The target is a PaaI family thioesterase from Brevibacterium: MIRKYRPVHGGAHVVIAESLASLHSYFISGRPVVGVDLNATHVRAAKDGHVHATATLNHHGRTMINHEVRMTDDEGRLLSIVRITNMVLGAKR

The starting binder is a nanobody, numbered sequentially along its chain: EVQLVESGGGLVQAGESLRLSCAASGSISSMGVAGWYRQPPGKQREGVAAINNDGVIIYAESVKGRFAISKANAKNTVYLQMNSLRPEDTAVYYCKVGRGGRDYWGQGTQVTVSS

In silico complex, binder last:
């Protein structure tokens, strides 16, 4: 999944990444989710242009869903990596 | 309580377009997460597209580039523009809205694409 955003500081990368990962978790589980863990590494400062977010599904369990979101600039250079874990609400055991 | 009404389905030829609408009614201030699901004949219901209040959008791989989801918050309405339709897109399409930890479903609208 790729989303395009205006240039922003690294804190906004986290917000964008969590929103994308949480939406995808909701989409594949069919149920509401909450964020339970997040880790971000910012490796390059954003410049003018757009930030592209690409989410990769790492794990899809009954209760836990994990994504990695890579934030890149218009030239494809890595800006940030964010790892997000969601918990599926109301999942049956 | 939220009530969802889908419209815009029908019978079309392959390659044609349709636009589905899903209007939310009742005591609702926002739609939260909204999406489209479909159930093809004899198959399980599958996700098609979803949009959240941040404007983040996702698509099933099979419809990416052909379908577009959008939301008109002032009208509490979510849309699905379906272009370049194929026979395998034939299904009952359902609107779903997630709000306050609950999911609300429409009754469904039939889309039939003939070759």
């Amino acid at each position: 999944m790729i989303r395009k955003y205006r240039p922003v500081h690294g804190g906004a990368h986290v917000v964008i990444a969590e929103s994308l990962a949480s939406l995808h978790s909701y989409f594949i589980s069919g149920r509401p989710v909450v964020g339970v863990d997040l880790n971000a590494t910012h490796v390059r400062a954003a410049k003018d242009g757009h930030v592209h977010a690409t989410a990769t599904l790492n794990h899809h369990g009954r209760t836990m869903i994990n994504h990695e979101v890579r934030m890149t600039d218009d030239e494809g250079r890595l800006l940030s990596i964010v790892r997000i874990t969601n918990m599926v609400l109301g999942a049956k055991r | 309580e939220v009530q969802l009404v889908e419209s815009g389905g029908g019978l079309v030829q392959a390659g044609e377009s349709l636009r589905l609408s899903c209007a939310a009614s009742g005591s609702i201030s926002s739609m939260g997460v909204a999406g489209w699901y479909r159930q093809p004949p004899g198959k399980q219901r599958e996700g098609v597209a979803a949009i959240n209040n941040d404007g983040v959008i996702i698509y099933a791989e099979s419809v990416k580039g052909r379908f577009a989801i959008s939301k008109a918050n002032a009208k509490n309405t979510v849309y699905l523009q379906m272009n370049s339709l194929r026979p395998e897109d034939t299904a009952v399409y359902y609107c779903k809205v997630g709000r306050g930890g609950r999911d609300y479903w429409g009754q469904g609208t039939q889309v039939t694409v003939s070759s």

The site centers on a helical stretch of the target carrying Ser19, Leu20, Leu23, His24, Tyr26 and Phe27. Beside it lie Met1, Arg3 and Tyr5 in a strand, and Gly30, Pro32 and Leu89 in loops. The nanobody's CDR2 covers the helix, while its CDR1 and CDR3 meet at target Tyr26. All structures and binding outcomes here are computed, and none has been measured.

Every substitution is in the nanobody, and each mutant is built on, and compared with, the best design so far.

## Mutant 1: CDR2 and CDR3

The combination p.Asn52Leu/p.Tyr59Asp/p.Gly98Asp is predicted to destabilize the complex. Binder Asn52 had hydrogen-bonded to target Ser19, which a leucine side chain cannot do, and the aspartates put charge near the target's Phe27 and Tyr26. No reliable pose emerges, so these explanations stay tentative.

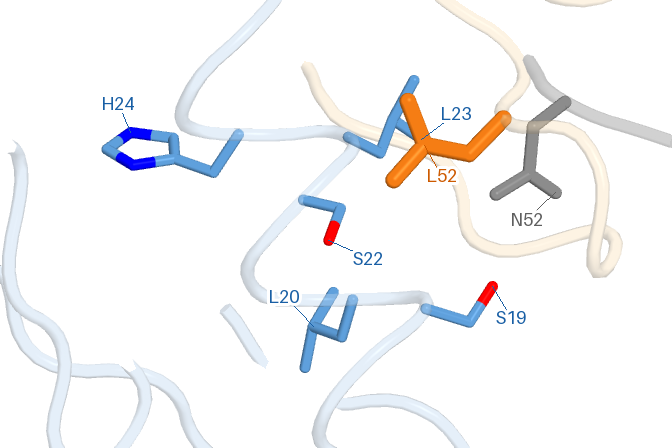
Substitution p.Asn52Leu, overlaid on the earlier pose near target Ser19 and Leu23, with the old side chain gray, the new one orange and target residues blue. In every panel, a dashed line is a polar contact in that particular model; the discussion ignores those that don't recur across predictions.

## Mutant 2: positions 56 and 101

With p.Val56Leu/p.Gly101Leu, predicted stability is about unchanged. The longer binder Leu56 trades target Leu23 for Arg3 and Ser19, and binder Leu101 reaches target Leu89. Meanwhile, binder Asn52 and Asp54 lose their hydrogen bonds to target Ser19, perhaps offsetting the new packing. We keep the starting design.

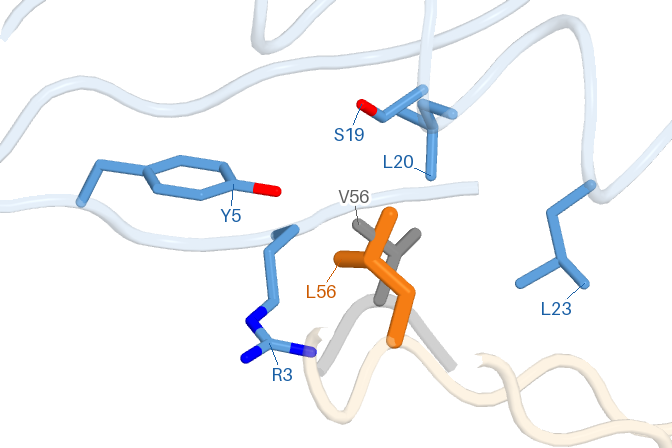
Substitution p.Val56Leu among target Arg3, Ser19, Leu20 and Leu23.

## Mutant 3: the helix-facing side of CDR2

A large destabilization is predicted for p.Asn52Phe/p.Val56Tyr/p.Ile58Val. All three original side chains lay against target Leu23, and two aromatic rings may be too bulky there. Without a dependable pose, we cannot confirm that crowding.

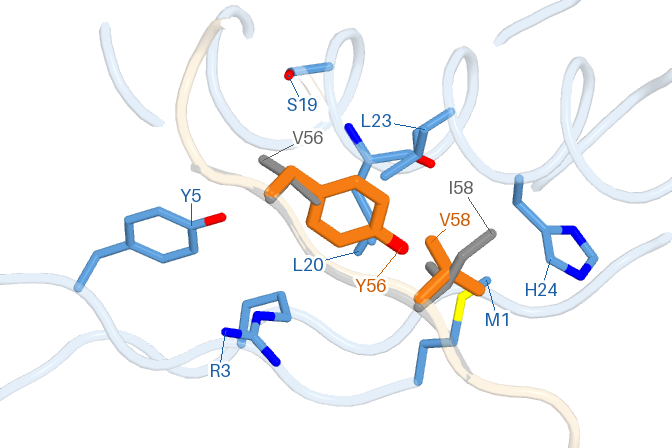
Substitutions p.Ile58Val and p.Val56Tyr, overlaid on the earlier pose near target Leu20, Leu23 and His24.

## Mutant 4: all three loops

The mutant p.Val33Thr/p.Ile57Val/p.Gly98Asn leaves predicted stability much as it was. Binder Thr33, similar in shape to valine, still rests on target Tyr26, and binder Val57 stays peripheral. Binder Asn98 adds contact with that tyrosine, with no evident net benefit, and we carry nothing forward.

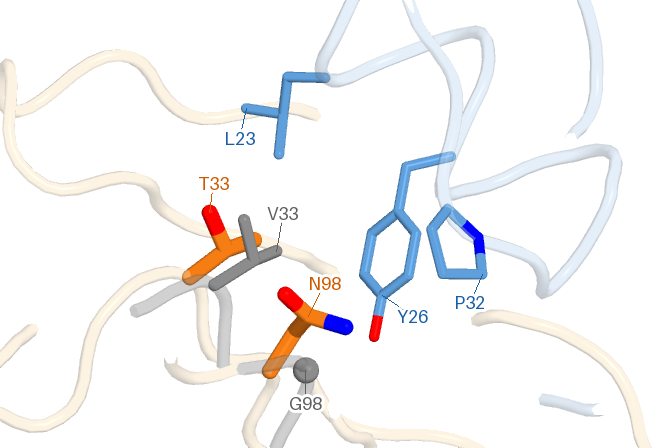
Substitutions p.Val33Thr and p.Gly98Asn near target Leu23, Tyr26 and Pro32.

## Mutant 5: three leucines

Together, p.Val56Leu/p.Gly98Leu/p.Gly101Leu are predicted to stabilize the complex. Binder Leu56 and Leu101 behave as in mutant 2, and the hydrogen bonds to target Ser19 again disappear. The only sequence difference from that mutant is binder Leu98, so it earns the credit in this background. Where glycine hardly reached the target, leucine lies against Tyr26 and Pro32, probably burying their nonpolar rings. All three leucines go forward.

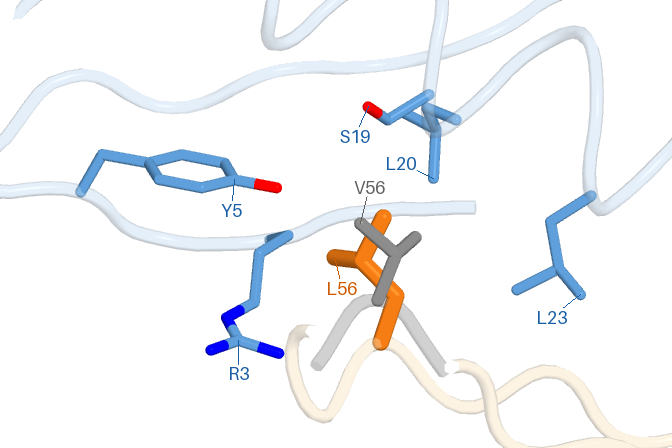
Substitution p.Val56Leu beside target Arg3, Tyr5, Ser19 and Leu20.

## Mutant 6: positions 55, 58 and 102

For p.Gly55Glu/p.Ile58Gln/p.Arg102Lys, the prediction is essentially neutral. Binder Gln58 keeps isoleucine's contacts with target Met1, Leu23, His24 and Phe27, suggesting some tolerance for polarity. Binder Glu55 loses glycine's backbone hydrogen bond to target Arg3, and binder position 102 remains out of steady contact. The best design so far stands.

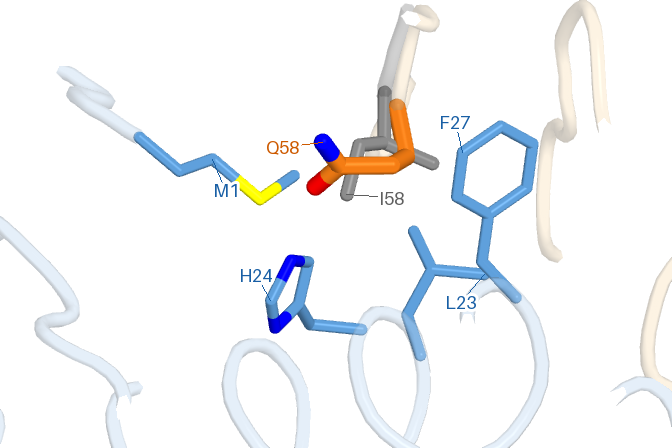
Substitution p.Ile58Gln among target Met1, Leu23, His24 and Phe27.

## Mutant 7: positions 54 and 58

The pair p.Asp54Leu/p.Ile58Val is predicted to stabilize the complex. Binder Val58 covers the same target residues as isoleucine, and binder Leu54 only grazes target Ser19. Shedding an aspartate that no longer has its hydrogen bond might help, but the contacts do not explain the gain. We keep both substitutions.

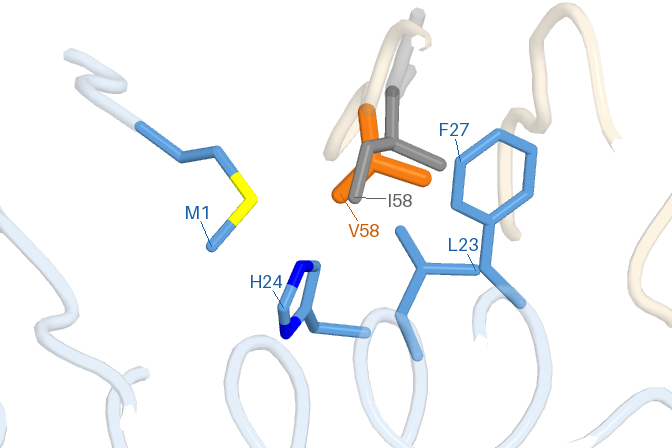
Substitution p.Ile58Val facing target Met1, Leu23, His24 and Phe27.

## Mutant 8: exchanging hydrophobic side chains

Next, p.Leu56Val/p.Val58Met/p.Leu98Ile is predicted to destabilize the complex severely. Binder Val56 returns to target Leu23 but gives up Arg3, Tyr5 and Ser19, while binder Met58 loses target Met1. Binder Ile98 keeps leucine's partners, yet binder Asp103 loses its hydrogen bond to target Tyr26. Shape seems to matter even among nonpolar residues.

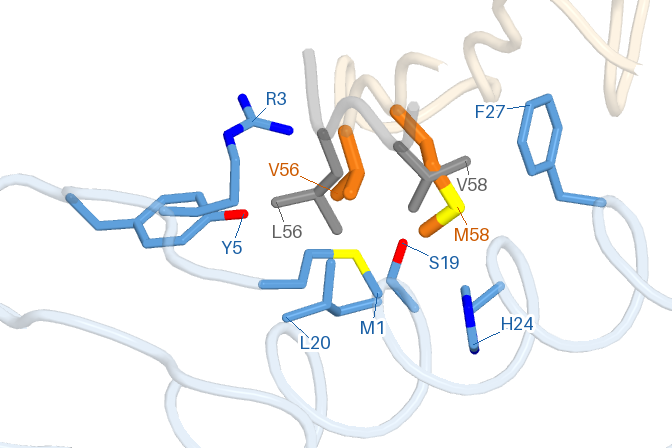
Substitutions p.Val58Met and p.Leu56Val near target Met1, Arg3, Tyr5 and Leu20.

## Mutant 9: CDR1 and position 103

With p.Ser30Gly/p.Met31Ile/p.Asp103Asn, we see a predicted stabilization. Binder Asn103 keeps aspartate's hydrogen bond to target Tyr26 and adds one to the backbone of target Gly30, plausibly because an amide can donate as well as accept. Binder Leu101 also gains target Pro32. The CDR1 substitutions make no lasting contact, though they could act indirectly. All three go forward.

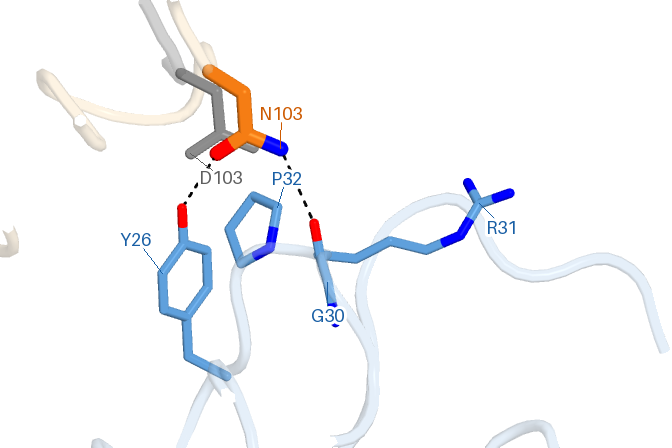
Substitution p.Asp103Asn beside target Tyr26, Gly30 and Pro32.

## Mutant 10: positions 50 and 54

The model predicts that p.Ala50Trp/p.Leu54His strongly destabilizes the complex. Binder Ala50 had sat just at the edge of target Leu23 and Phe27, a gap that may be too narrow for tryptophan. No trustworthy pose results, and the histidine's share is unknown.

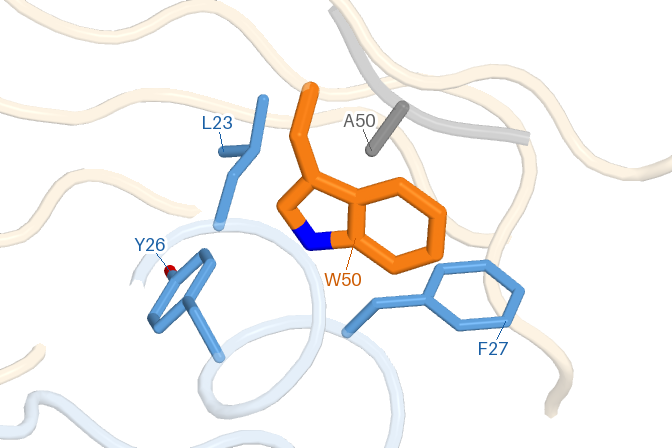
Substitution p.Ala50Trp near target Leu23, Tyr26 and Phe27.

## Mutant 11: positions 56, 59 and 98

Stability is predicted to fall sharply with p.Leu56Gln/p.Tyr59Val/p.Leu98Glu. Binder Gln56 hydrogen-bonds to the backbone of target Ile16 and Leu20 but loses Arg3 and Tyr5. Binder Glu98 loses target Pro32, and position 59 stays marginal. The new hydrogen bonds apparently cannot repay the lost nonpolar packing.

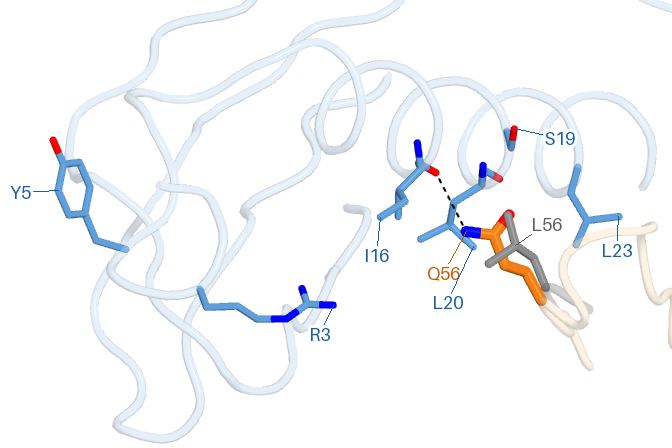
Substitution p.Leu56Gln among target Arg3, Tyr5, Ile16 and Leu20.

## Mutant 12: positions 55, 96 and 103

The set p.Gly55Gln/p.Lys96Tyr/p.Asn103Val is predicted to destabilize the complex greatly. Binder Tyr96 and Val103 touch target Tyr26, but the hydrogen bonds their predecessors made to target Gly30 and Tyr26 vanish, as does position 55's bond to target Arg3. Binder Tyr37 picks up backbone bonds to target Phe27 and Gly30, seemingly too little compensation.

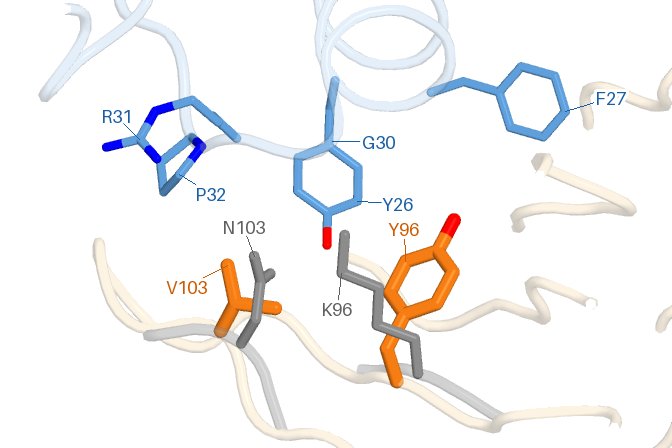
Substitutions p.Asn103Val and p.Lys96Tyr near target Tyr26, Gly30 and Pro32.

## Mutant 13: positions 98 and 103

For p.Leu98Ile/p.Asn103Asp, the predicted destabilization is large. Binder Ile98 and Leu101 both lose target Pro32, and binder Asp103 makes none of asparagine's hydrogen bonds. Aspartate did bond to target Tyr26 in earlier designs, but also failed to in mutant 8, which shares Ile98. Isoleucine's branch near the backbone may therefore disturb the loop.

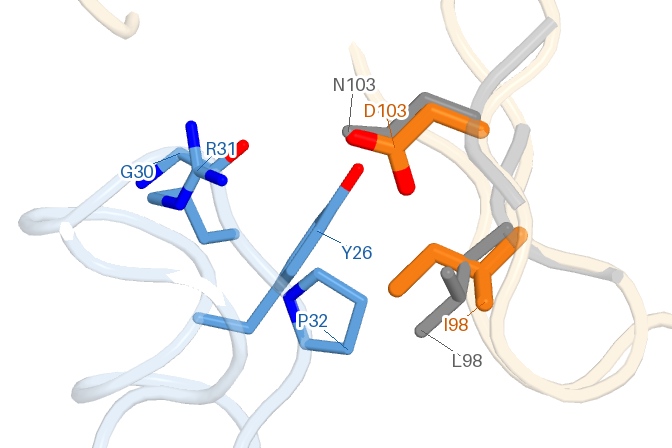
Substitutions p.Asn103Asp and p.Leu98Ile beside target Tyr26, Gly30 and Pro32.

## Mutant 14: positions 58, 97 and 103

Here p.Val58His/p.Val97Ile/p.Asn103Val is predicted to leave the complex far less stable. Binder His58 loses target Leu23, while binder Ile97 remains on the fringe. Binder Val103 touches target Pro32 but cannot make asparagine's side-chain hydrogen bonds. As in mutant 12, binder Leu101 also slips off that proline.

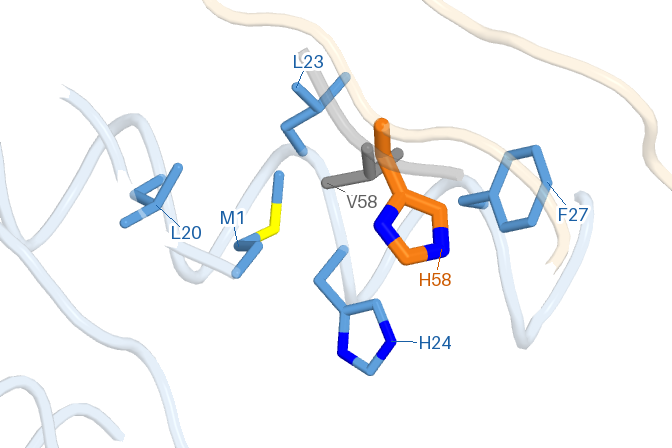
Substitution p.Val58His among target Met1, Leu23, His24 and Phe27.

## Mutant 15: positions 51, 52 and 101

Combining p.Ile51Glu/p.Asn52Arg/p.Leu101Ile gives a steep predicted destabilization. Binder Arg52 gains hydrogen bonds to target Ser22 and the Ser19 backbone, but binder Ile101 loses target Leu89. Binder position 51 scarcely meets the target and usually points into a nanobody's core, so a charge there could strain the fold.

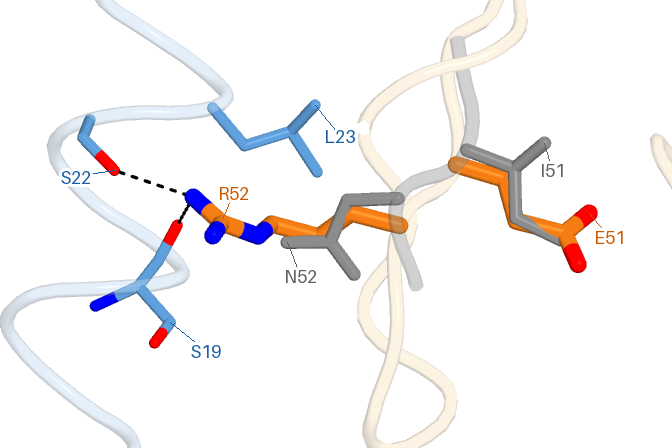
Substitutions p.Asn52Arg and p.Ile51Glu near target Ser19, Ser22 and Leu23.

## Mutant 16: positions 55, 98 and 101

The mutant p.Gly55Leu/p.Leu98Lys/p.Leu101Phe is predicted to destabilize the complex heavily. Binder Leu55 retains the backbone bond to target Arg3, and binder Phe101 swaps target Pro32 for Val34. Binder Lys98 still touches target Tyr26 and Pro32, but brings charge to a largely nonpolar patch. That charge or the larger ring may be responsible.

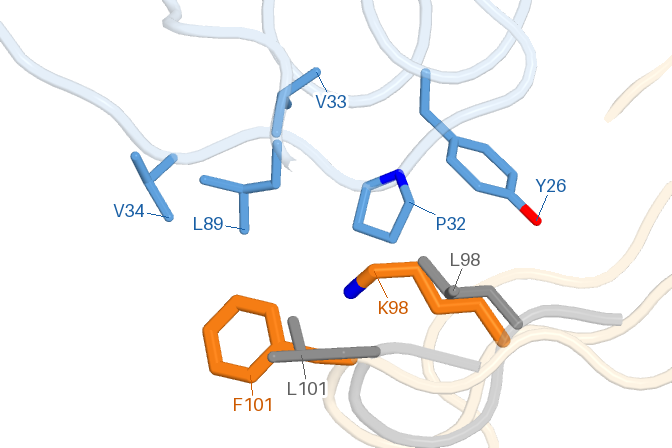
Substitutions p.Leu101Phe and p.Leu98Lys near target Tyr26, Pro32, Val34 and Leu89.

## What the target asks of a binder

The best design overall is mutant 9, which inherits the substitutions of mutants 5 and 7. It has a confidently modelled interface and is predicted to form a far more stable complex than the starting nanobody.

Its sequence is: EVQLVESGGGLVQAGESLRLSCAASGSISGIGVAGWYRQPPGKQREGVAAINNLGLIVYAESVKGRFAISKANAKNTVYLQMNSLRPEDTAVYYCKVLRGLRNYWGQGTQVTVSS

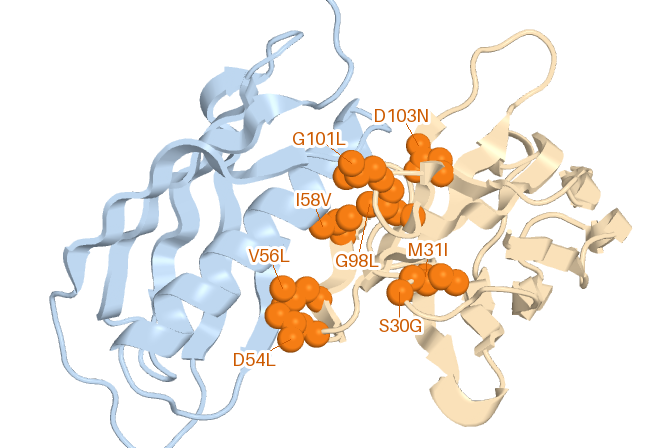
The whole final complex, with the target pale blue, the binder pale orange and side chains that differ from the start as orange spheres.

The predictions favor medium-sized nonpolar side chains across this site. In CDR2, that means binder Leu56 spanning target Arg3, Tyr5, Ser19 and Leu20, and a compact Val58 against target Met1, Leu23, His24 and Phe27. In CDR3, it means binder Leu98 on target Tyr26 and Pro32, the best-isolated gain, and Leu101 bridging target Pro32 and Leu89. Binder Val33 and Asn52 help cover target Leu23.

They also favor polar anchors nearby: binder Lys96 and Asn103 bonding to the target's Gly30 backbone, with Asn103 also holding target Tyr26. Hydrogen bonds to target Ser19 appear dispensable.

The modelled outcomes argue against large side chains at binder positions 50 and 52, charge at 51, charge or isoleucine at 98, valine at 103, and giving up the leucines at 56 and 101. Each of these warnings comes from mutants with several substitutions, so treat it as an inference.